# Reshaping a minibinder for a Sphingobacterium VOC family protein

The starting design is a helical minibinder of 91 residues, and its target is a VOC family protein from Sphingobacterium. The binder's third helix lies across the target's strands, its second reaches a positively charged loop, and its first touches the edge of the site. All structures and binding outcomes here are computed predictions, not measurements.

Target sequence: MIKLRIKTNDDREFKEAVKWFEVAFNSPAYITEPDYTCFTLGGYELALYPEKDEVLEKPRTNMAYVGVKDISTIFNRLISMGANVVQKPFVLGGQIMIARVRDPFGHILCLIDDPSYT

Starting design: SKKKKKRKKKYKKLLKLAKKALFKIVKLMRKGKDKEAAELLKYFSENILDKLDKEIDEAEEDGDPEAEKLKEKYQNYYAFKLYMENRKANQ

Modelled complex:
Amino acid sequence: MIKLRIKTNDDREFKEAVKWFEVAFNSPAYITEPDYTCFTLGGYELALYPEKDEVLEKPRTNMAYVGVKDISTIFNRLISMGANVVQKPFVLGGQIMIARVRDPFGHILCLIDDPSYT
Amino acid sequence: SKKKKKRKKKYKKLLKLAKKALFKIVKLMRKGKDKEAAELLKYFSENILDKLDKEIDEAEEDGDPEAEKLKEKYQNYYAFKLYMENRKANQ
């Protein structure tokens, strides 16, 4: 399970983030609990956790990845929904493609497209 | 400066090792050699990524303009590490 901590000031901001992910990935939340929300995205589970305080982890490792198919289509959709480009889709190695965006909540999302993983 | 030149040599070496390790890890996984791939992934994390992370910290403290580019490259390899660590759970 992939975990993403989303810095929010209250429950309303967290619900806005959840909705953005639902629309962005065309996938309703699978489980909604007071302390986390889960999605099934690209065959993986993604869990969002609200975080009220500054994350103490190093910023360069405070990221999540989402397994996707057709990375260019997904990348372009996220940008159209308010995400900012960090790194356009490219081949990292071994046919694995990666792209990075900054979501509207300030977090780095890494899209990974691995054709060899079904 | 000597300090900046030494850091650049170390960055180049670590990035070259990271690329080589990435290709080998993928090749091992495609051959079904999961245990060997996991061992190399651990080496990749502890001996390449952790060292890059430390060098980036030092570059930031020194105001080295190359720190941002190195962070970008580091983040690609770190995302690969996370992906590979979670890959088995979905097969």

Each trial alters the parent, meaning the best design so far.

## Trial 1: Ile56Asp, Asn86Val, Gln91Leu

Problem: What happens when one hydrophobic residue turns acidic and two amides turn hydrophobic?

Solution: Predicted affinity decreases sharply with Ile56Asp, Asn86Val and Gln91Leu. In the parent, Ile56 rests against target Arg60, Gln91 meets target Tyr117, and Asn86 only grazes the surface. The variant cannot be placed reliably, and no single change can be blamed.

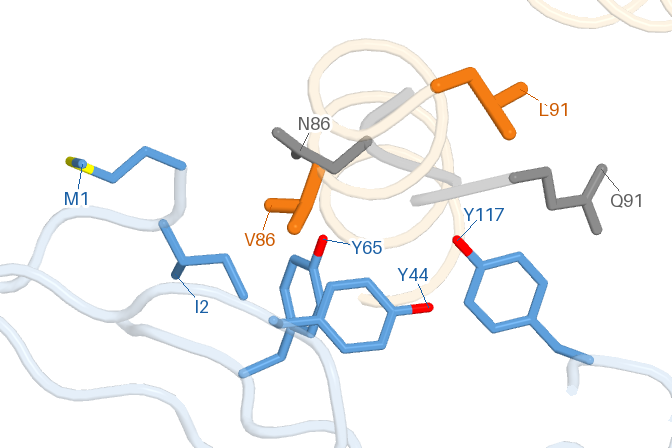
Asn86Val and Gln91Leu laid onto the parent's pose, with old side chains gray, new ones orange, and target residues including Tyr44, Tyr65 and Tyr117 blue. Each close-up shows one of several predicted models, with close polar atoms joined by dashes; the description keeps to bonds found in a majority of the models.

## Trial 2: Asn76Thr, Tyr83Thr, Asn90Trp

Problem: How does the third helix fare with two threonines and a tryptophan?

Solution: Asn76Thr, Tyr83Thr and Asn90Trp leave predicted affinity about level, so the parent stays. The pose shifts. Thr76 keeps the hydrogen bond to target Arg100, Thr83 loses the one to target Asp114, and Trp90 finds no steady partner. New contacts from binder Gln75 may compensate.

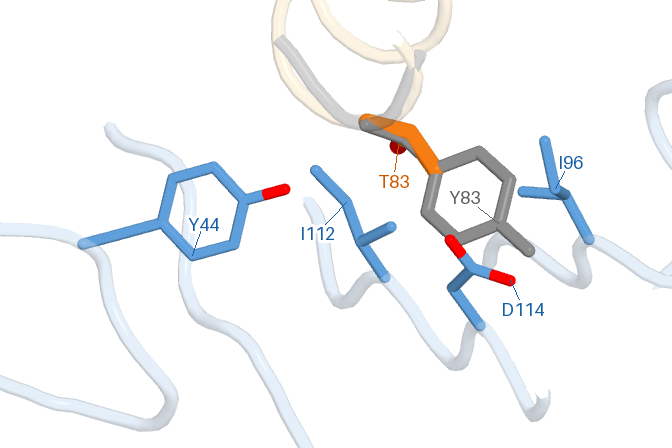
Tyr83Thr near target Tyr44, Ile96 and Asp114, with the parent laid onto the new pose.

## Trial 3: Gln75Trp

Problem: Does a large aromatic ring suit binder position 75?

Solution: Gln75Trp decreases predicted affinity. Glutamine hydrogen-bonds to the target's Arg100 and Arg60 backbone. Tryptophan leans on target Pro59, Arg60 and Met63 without those bonds, and its binder neighbours lose contacts, suggesting that its bulk unsettles the helix.

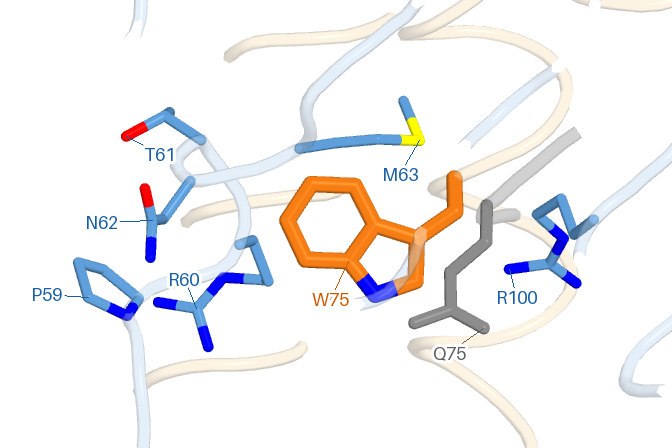
Gln75Trp beside target Pro59, Arg60, Met63 and Arg100.

## Trial 4: Tyr74Asp, Asn76Tyr, Leu82Arg

Problem: What follows from placing two charges and a new ring along the third helix?

Solution: Tyr74Asp, Asn76Tyr and Leu82Arg bring a large decrease in predicted affinity. No dependable pose emerges. The original residues cover target Arg60, Phe90 and Tyr65, respectively; charge or crowding could disrupt that fit, but the effects cannot be separated.

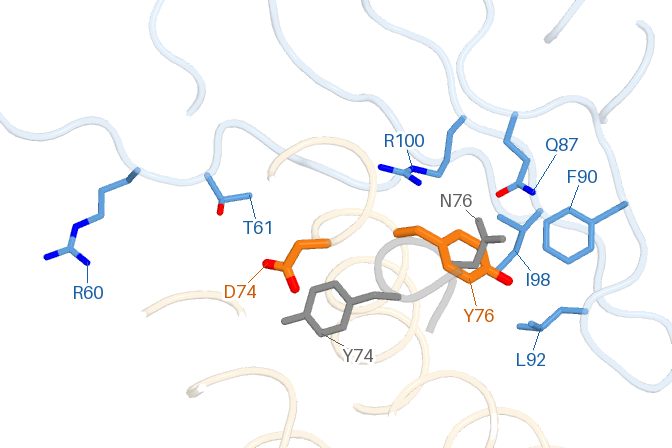
Asn76Tyr and Tyr74Asp with target Arg60, Thr61, Gln87, Phe90 and Arg100.

## Trial 5: Tyr83His

Problem: What does a smaller, more polar ring do at binder position 83?

Solution: Predicted affinity increases with Tyr83His, which is carried forward. Tyrosine sits against target Tyr44, Tyr65 and Ile112 and hydrogen-bonds to target Asp114. Histidine retains that bond and adds one to target Tyr44. Its ring nitrogens can donate and accept hydrogen bonds, which probably suits this partly polar pocket.

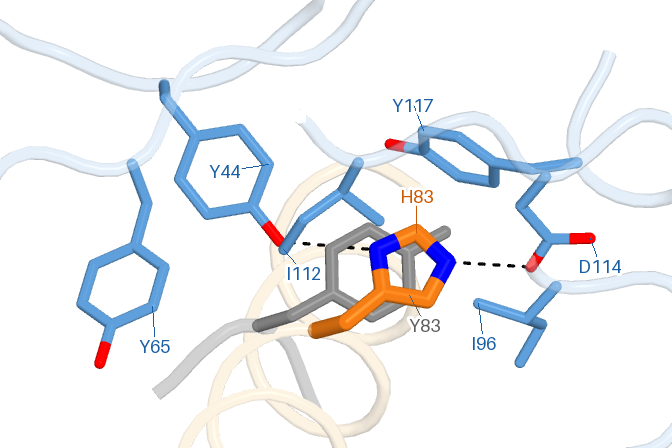
Tyr83His among target Tyr44, Tyr65, Ile112 and Asp114.

## Trial 6: Asn86Asp

Problem: Does it matter if the amide at binder position 86 becomes a similarly shaped acid?

Solution: With Asn86Asp, predicted affinity decreases. Aspartate stays against target Tyr44 but loses asparagine's hydrogen bond to the backbone of target Gly43. A charged group is costly to shield from water and may be poorly accommodated here.

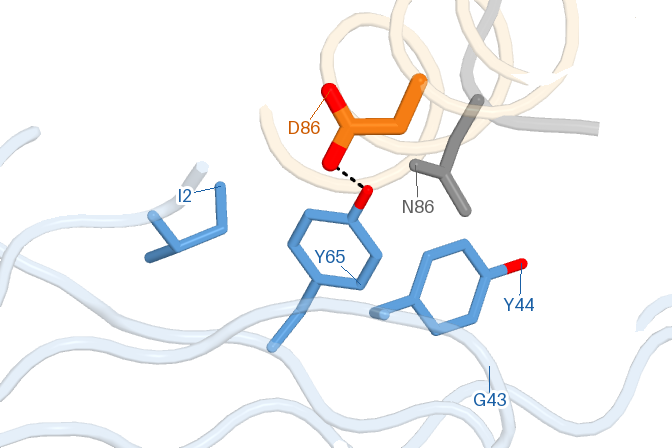
Asn86Asp next to target Gly43 and Tyr44.

## Trial 7: Lys71Thr

Problem: How much does the long lysine at binder position 71 contribute?

Solution: Predicted affinity hardly moves with Lys71Thr, and the change is dropped. Lysine lies along target Arg60, which the shorter threonine scarcely reaches. That contact appears dispensable, though a new one between binder Phe23 and target Gly93 may offset it.

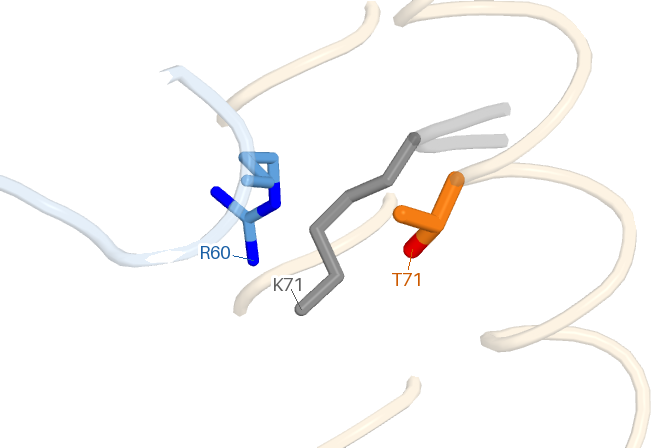
Lys71Thr beside target Arg60.

## Trial 8: Arg87Tyr

Problem: What comes of trading charge for an aromatic ring at binder position 87?

Solution: Arg87Tyr produces a decrease in predicted affinity. Arginine forms a salt bridge with target Asp114 and a hydrogen bond with target Ser116. Tyrosine gives up both, and binder His83 loses its bond to target Tyr44. A new bond to the backbone of target Tyr117 apparently cannot repay these losses.

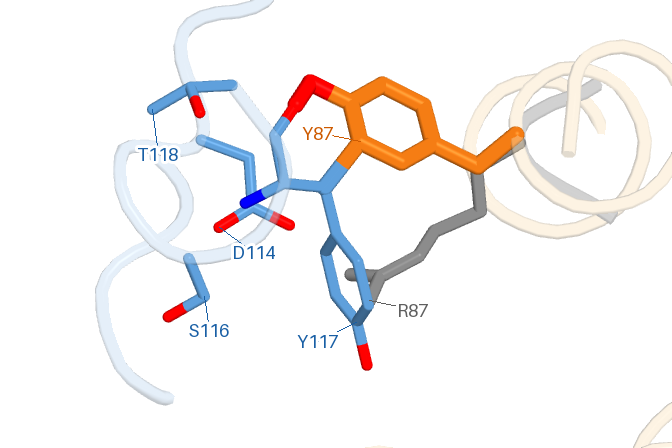
Arg87Tyr with target Asp114, Ser116 and Tyr117.

## Trial 9: Asn86Met

Problem: How does a flexible, nonpolar side chain fare at binder position 86?

Solution: Asn86Met increases predicted affinity and joins the parent. The hydrogen bond to target Gly43 disappears, but methionine nestles against target Gly43, Tyr44 and Tyr117. These aromatic surroundings seem to reward nonpolar contact, suggesting that aspartate suffers more from its charge than from the missing bond.

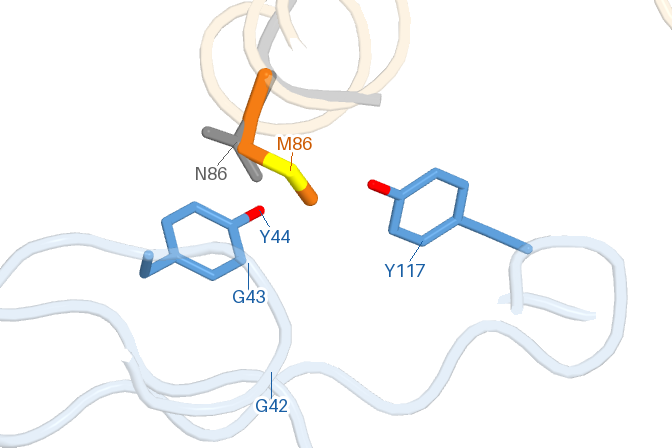
Asn86Met among target Gly43, Tyr44 and Tyr117.

## Trial 10: Leu22Met

Problem: What does methionine do on the first helix?

Solution: Predicted affinity is essentially unchanged by Leu22Met, so leucine stays. Both side chains touch target Leu92, and either seems adequate for this hydrophobic contact.

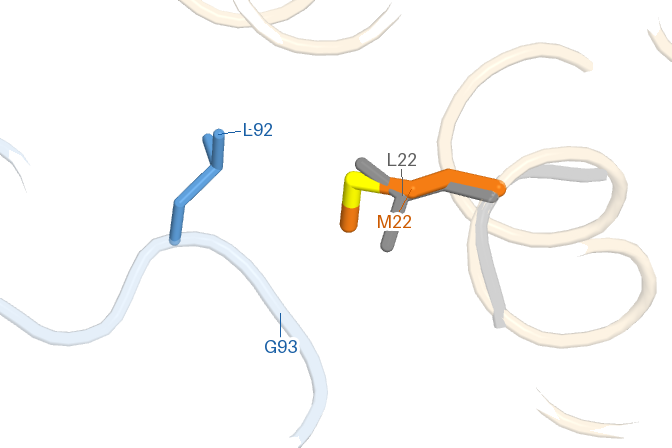
Leu22Met near target Leu92 and Gly93.

## Trial 11: Glu60Tyr, Glu72Gln, Leu82Val

Problem: What happens when two acids are replaced and a leucine is shortened?

Solution: Together, Glu60Tyr, Glu72Gln and Leu82Val increase predicted affinity, and all are kept. Binder position 60 gives up its salt bridge to target Arg60, Gln72 gains a backbone hydrogen bond to target Arg100, and Val82 maintains contact with target Tyr65. Binder Asn76 also picks up target Gln87 and Ile98. The helix may sit better, but no change earns the credit alone.

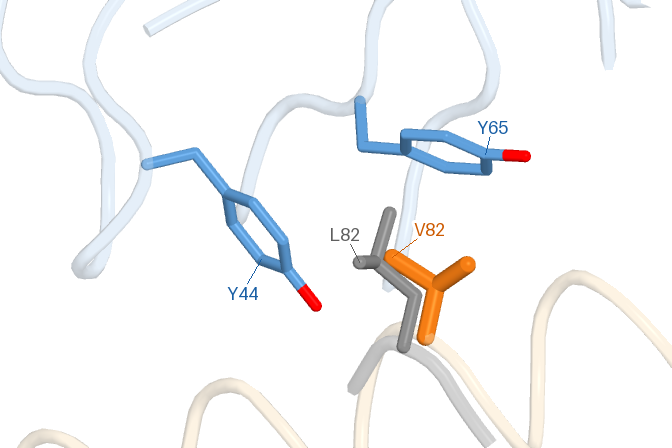
Leu82Val beside target Tyr44 and Tyr65.

## Trial 12: Asn90Asp

Problem: How does an acid fare near the binder's C terminus?

Solution: Predicted affinity decreases with Asn90Asp. Like asparagine, aspartate hydrogen-bonds to target Tyr117, while binder Met86 loses touch with target Gly43. The contacts explain little; the added charge may be responsible.

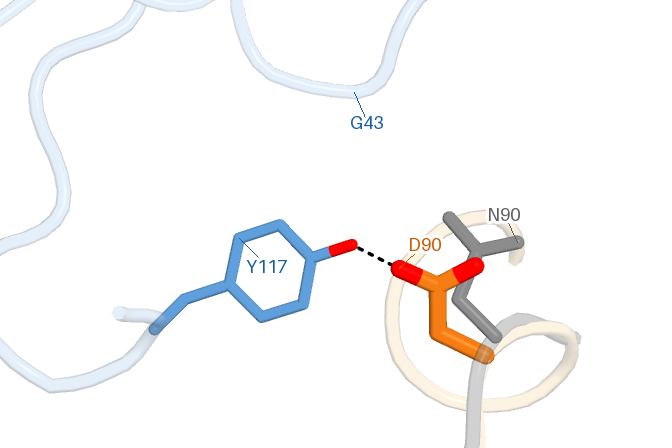
Asn90Asp with target Gly43 and Tyr117.

## Trial 13: Gly32Lys

Problem: Does a positive charge in a binder loop make a difference?

Solution: Gly32Lys leaves predicted affinity much as it is and is not retained. Neither residue makes lasting contact with the target, which probably explains the indifference.

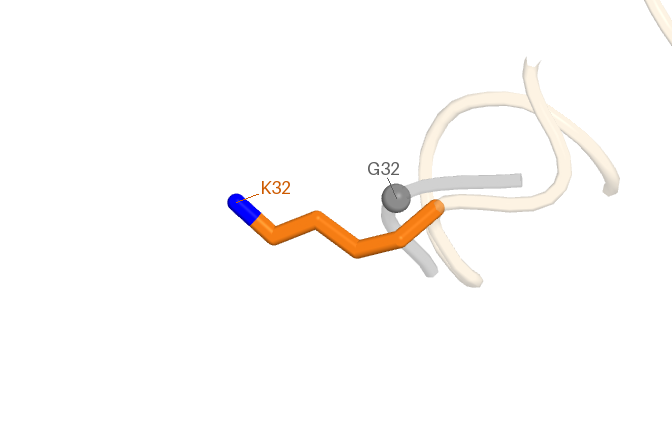
Gly32Lys, with no target residue close enough to draw.

## Trial 14: Val26Leu

Problem: What does a longer hydrophobic side chain do at binder position 26?

Solution: Predicted affinity holds roughly steady with Val26Leu, and the parent stands. Valine brushes target Gly94, whereas leucine settles on target Gly93. Binder Leu22 loses that same contact and binder Asn76 its bond to target Gln87, so gains and losses may cancel.

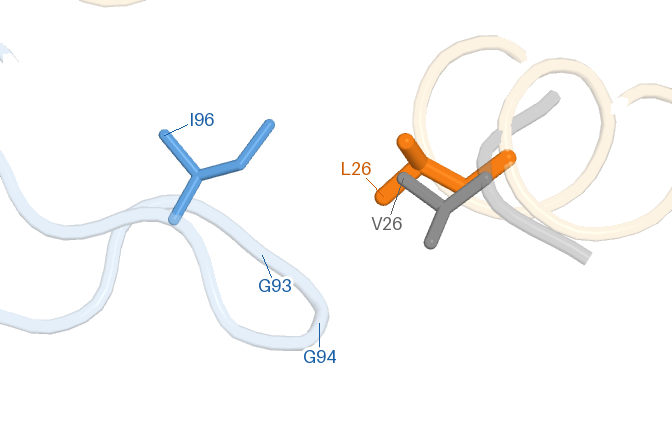
Val26Leu near target Gly93, Gly94 and Ile96.

## Trial 15: Asp53Glu, Asp57Tyr, Asn76Ile

Problem: What if one acid lengthens, another turns aromatic and an amide turns hydrophobic?

Solution: Asp53Glu, Asp57Tyr and Asn76Ile decrease predicted affinity. Glu53 preserves a salt bridge to target Arg60, but Tyr57 does not. Ile76 touches target Gln87 and Phe90 yet cannot make asparagine's hydrogen bonds to target Gln87 and Arg100. Either polar loss could matter.

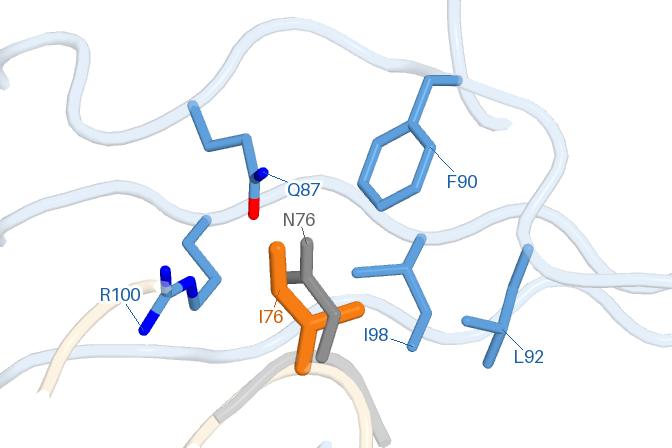
Asn76Ile among target Gln87, Phe90, Ile98 and Arg100.

## Trial 16: Ile56Ala, Asp57Gly, Gln75Ile

Problem: How do two smaller residues on the second helix combine with a branched one on the third?

Solution: Predicted affinity decreases steeply with Ile56Ala, Asp57Gly and Gln75Ile. In the parent, Ile56 skims target Arg60, Asp57 pairs with its charge, and Gln75 lies against target Met63. The variant has no trustworthy pose, so the missing acid and glycine's tendency to loosen helices are only possible causes.

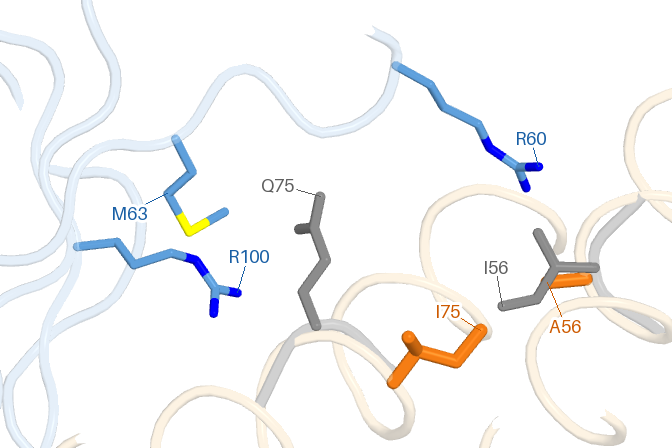
Gln75Ile and Ile56Ala laid onto the parent's pose, near target Arg60, Met63 and Arg100.

## Trial 17: Leu22Trp, Asn76Tyr, His83Tyr

Problem: How does the interface respond to three larger aromatic residues?

Solution: Leu22Trp, Asn76Tyr and His83Tyr greatly decrease predicted affinity. No convincing complex forms in the model. The changes enlarge the residue facing target Leu92, remove the amide bonded to target Gln87 and Arg100, and undo the histidine bridging target Tyr44 and Asp114. Both trials containing Asn76Tyr fare badly, which hints at crowding, but neither isolates it.

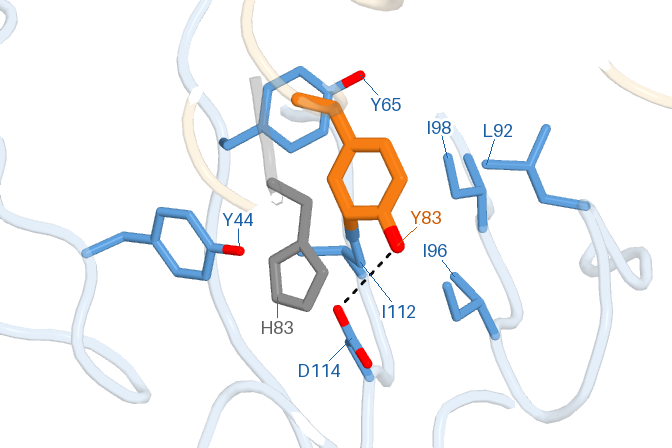
His83Tyr among target Tyr44, Tyr65, Ile112 and Asp114.

## The final design

The best design comes from trial 11 and carries Glu60Tyr, Glu72Gln, Leu82Val, Tyr83His and Asn86Met. Its predicted affinity increases greatly over the start, and its interface is modelled with confidence.

Final sequence: SKKKKKRKKKYKKLLKLAKKALFKIVKLMRKGKDKEAAELLKYFSENILDKLDKEIDEAYEDGDPEAEKLKQKYQNYYAFKVHMEMRKANQ

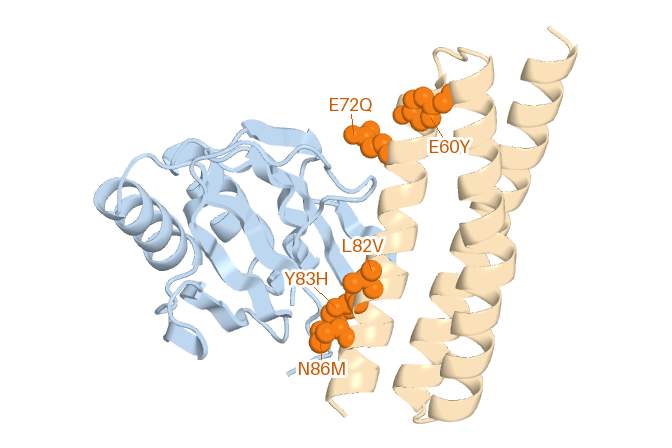
The whole final complex, with the target pale blue, the binder pale orange and side chains that differ from the start as orange spheres.

## What this target wants

The predictions favor an interface carried by the binder's third helix. Single changes support histidine at 83 between target Tyr44 and Asp114, nonpolar methionine at 86 against target Tyr44 and Tyr117, and arginine at 87 paired with target Asp114. They also favor the neutral amides Gln75 and Asn90.

Less direct evidence supports a small hydrogen-bonding residue at binder position 76 facing target Gln87 and Arg100, a compact hydrophobic one at 82 on target Tyr65, and acids at 53 and 57 beside target Arg60. Binder positions 22, 26, 32 and 71 tolerate the substitutions tried.

In the binder, the predictions argue against acids at 86 and 90, bulky rings at 75 and possibly 76, and giving up the positive charge at 87.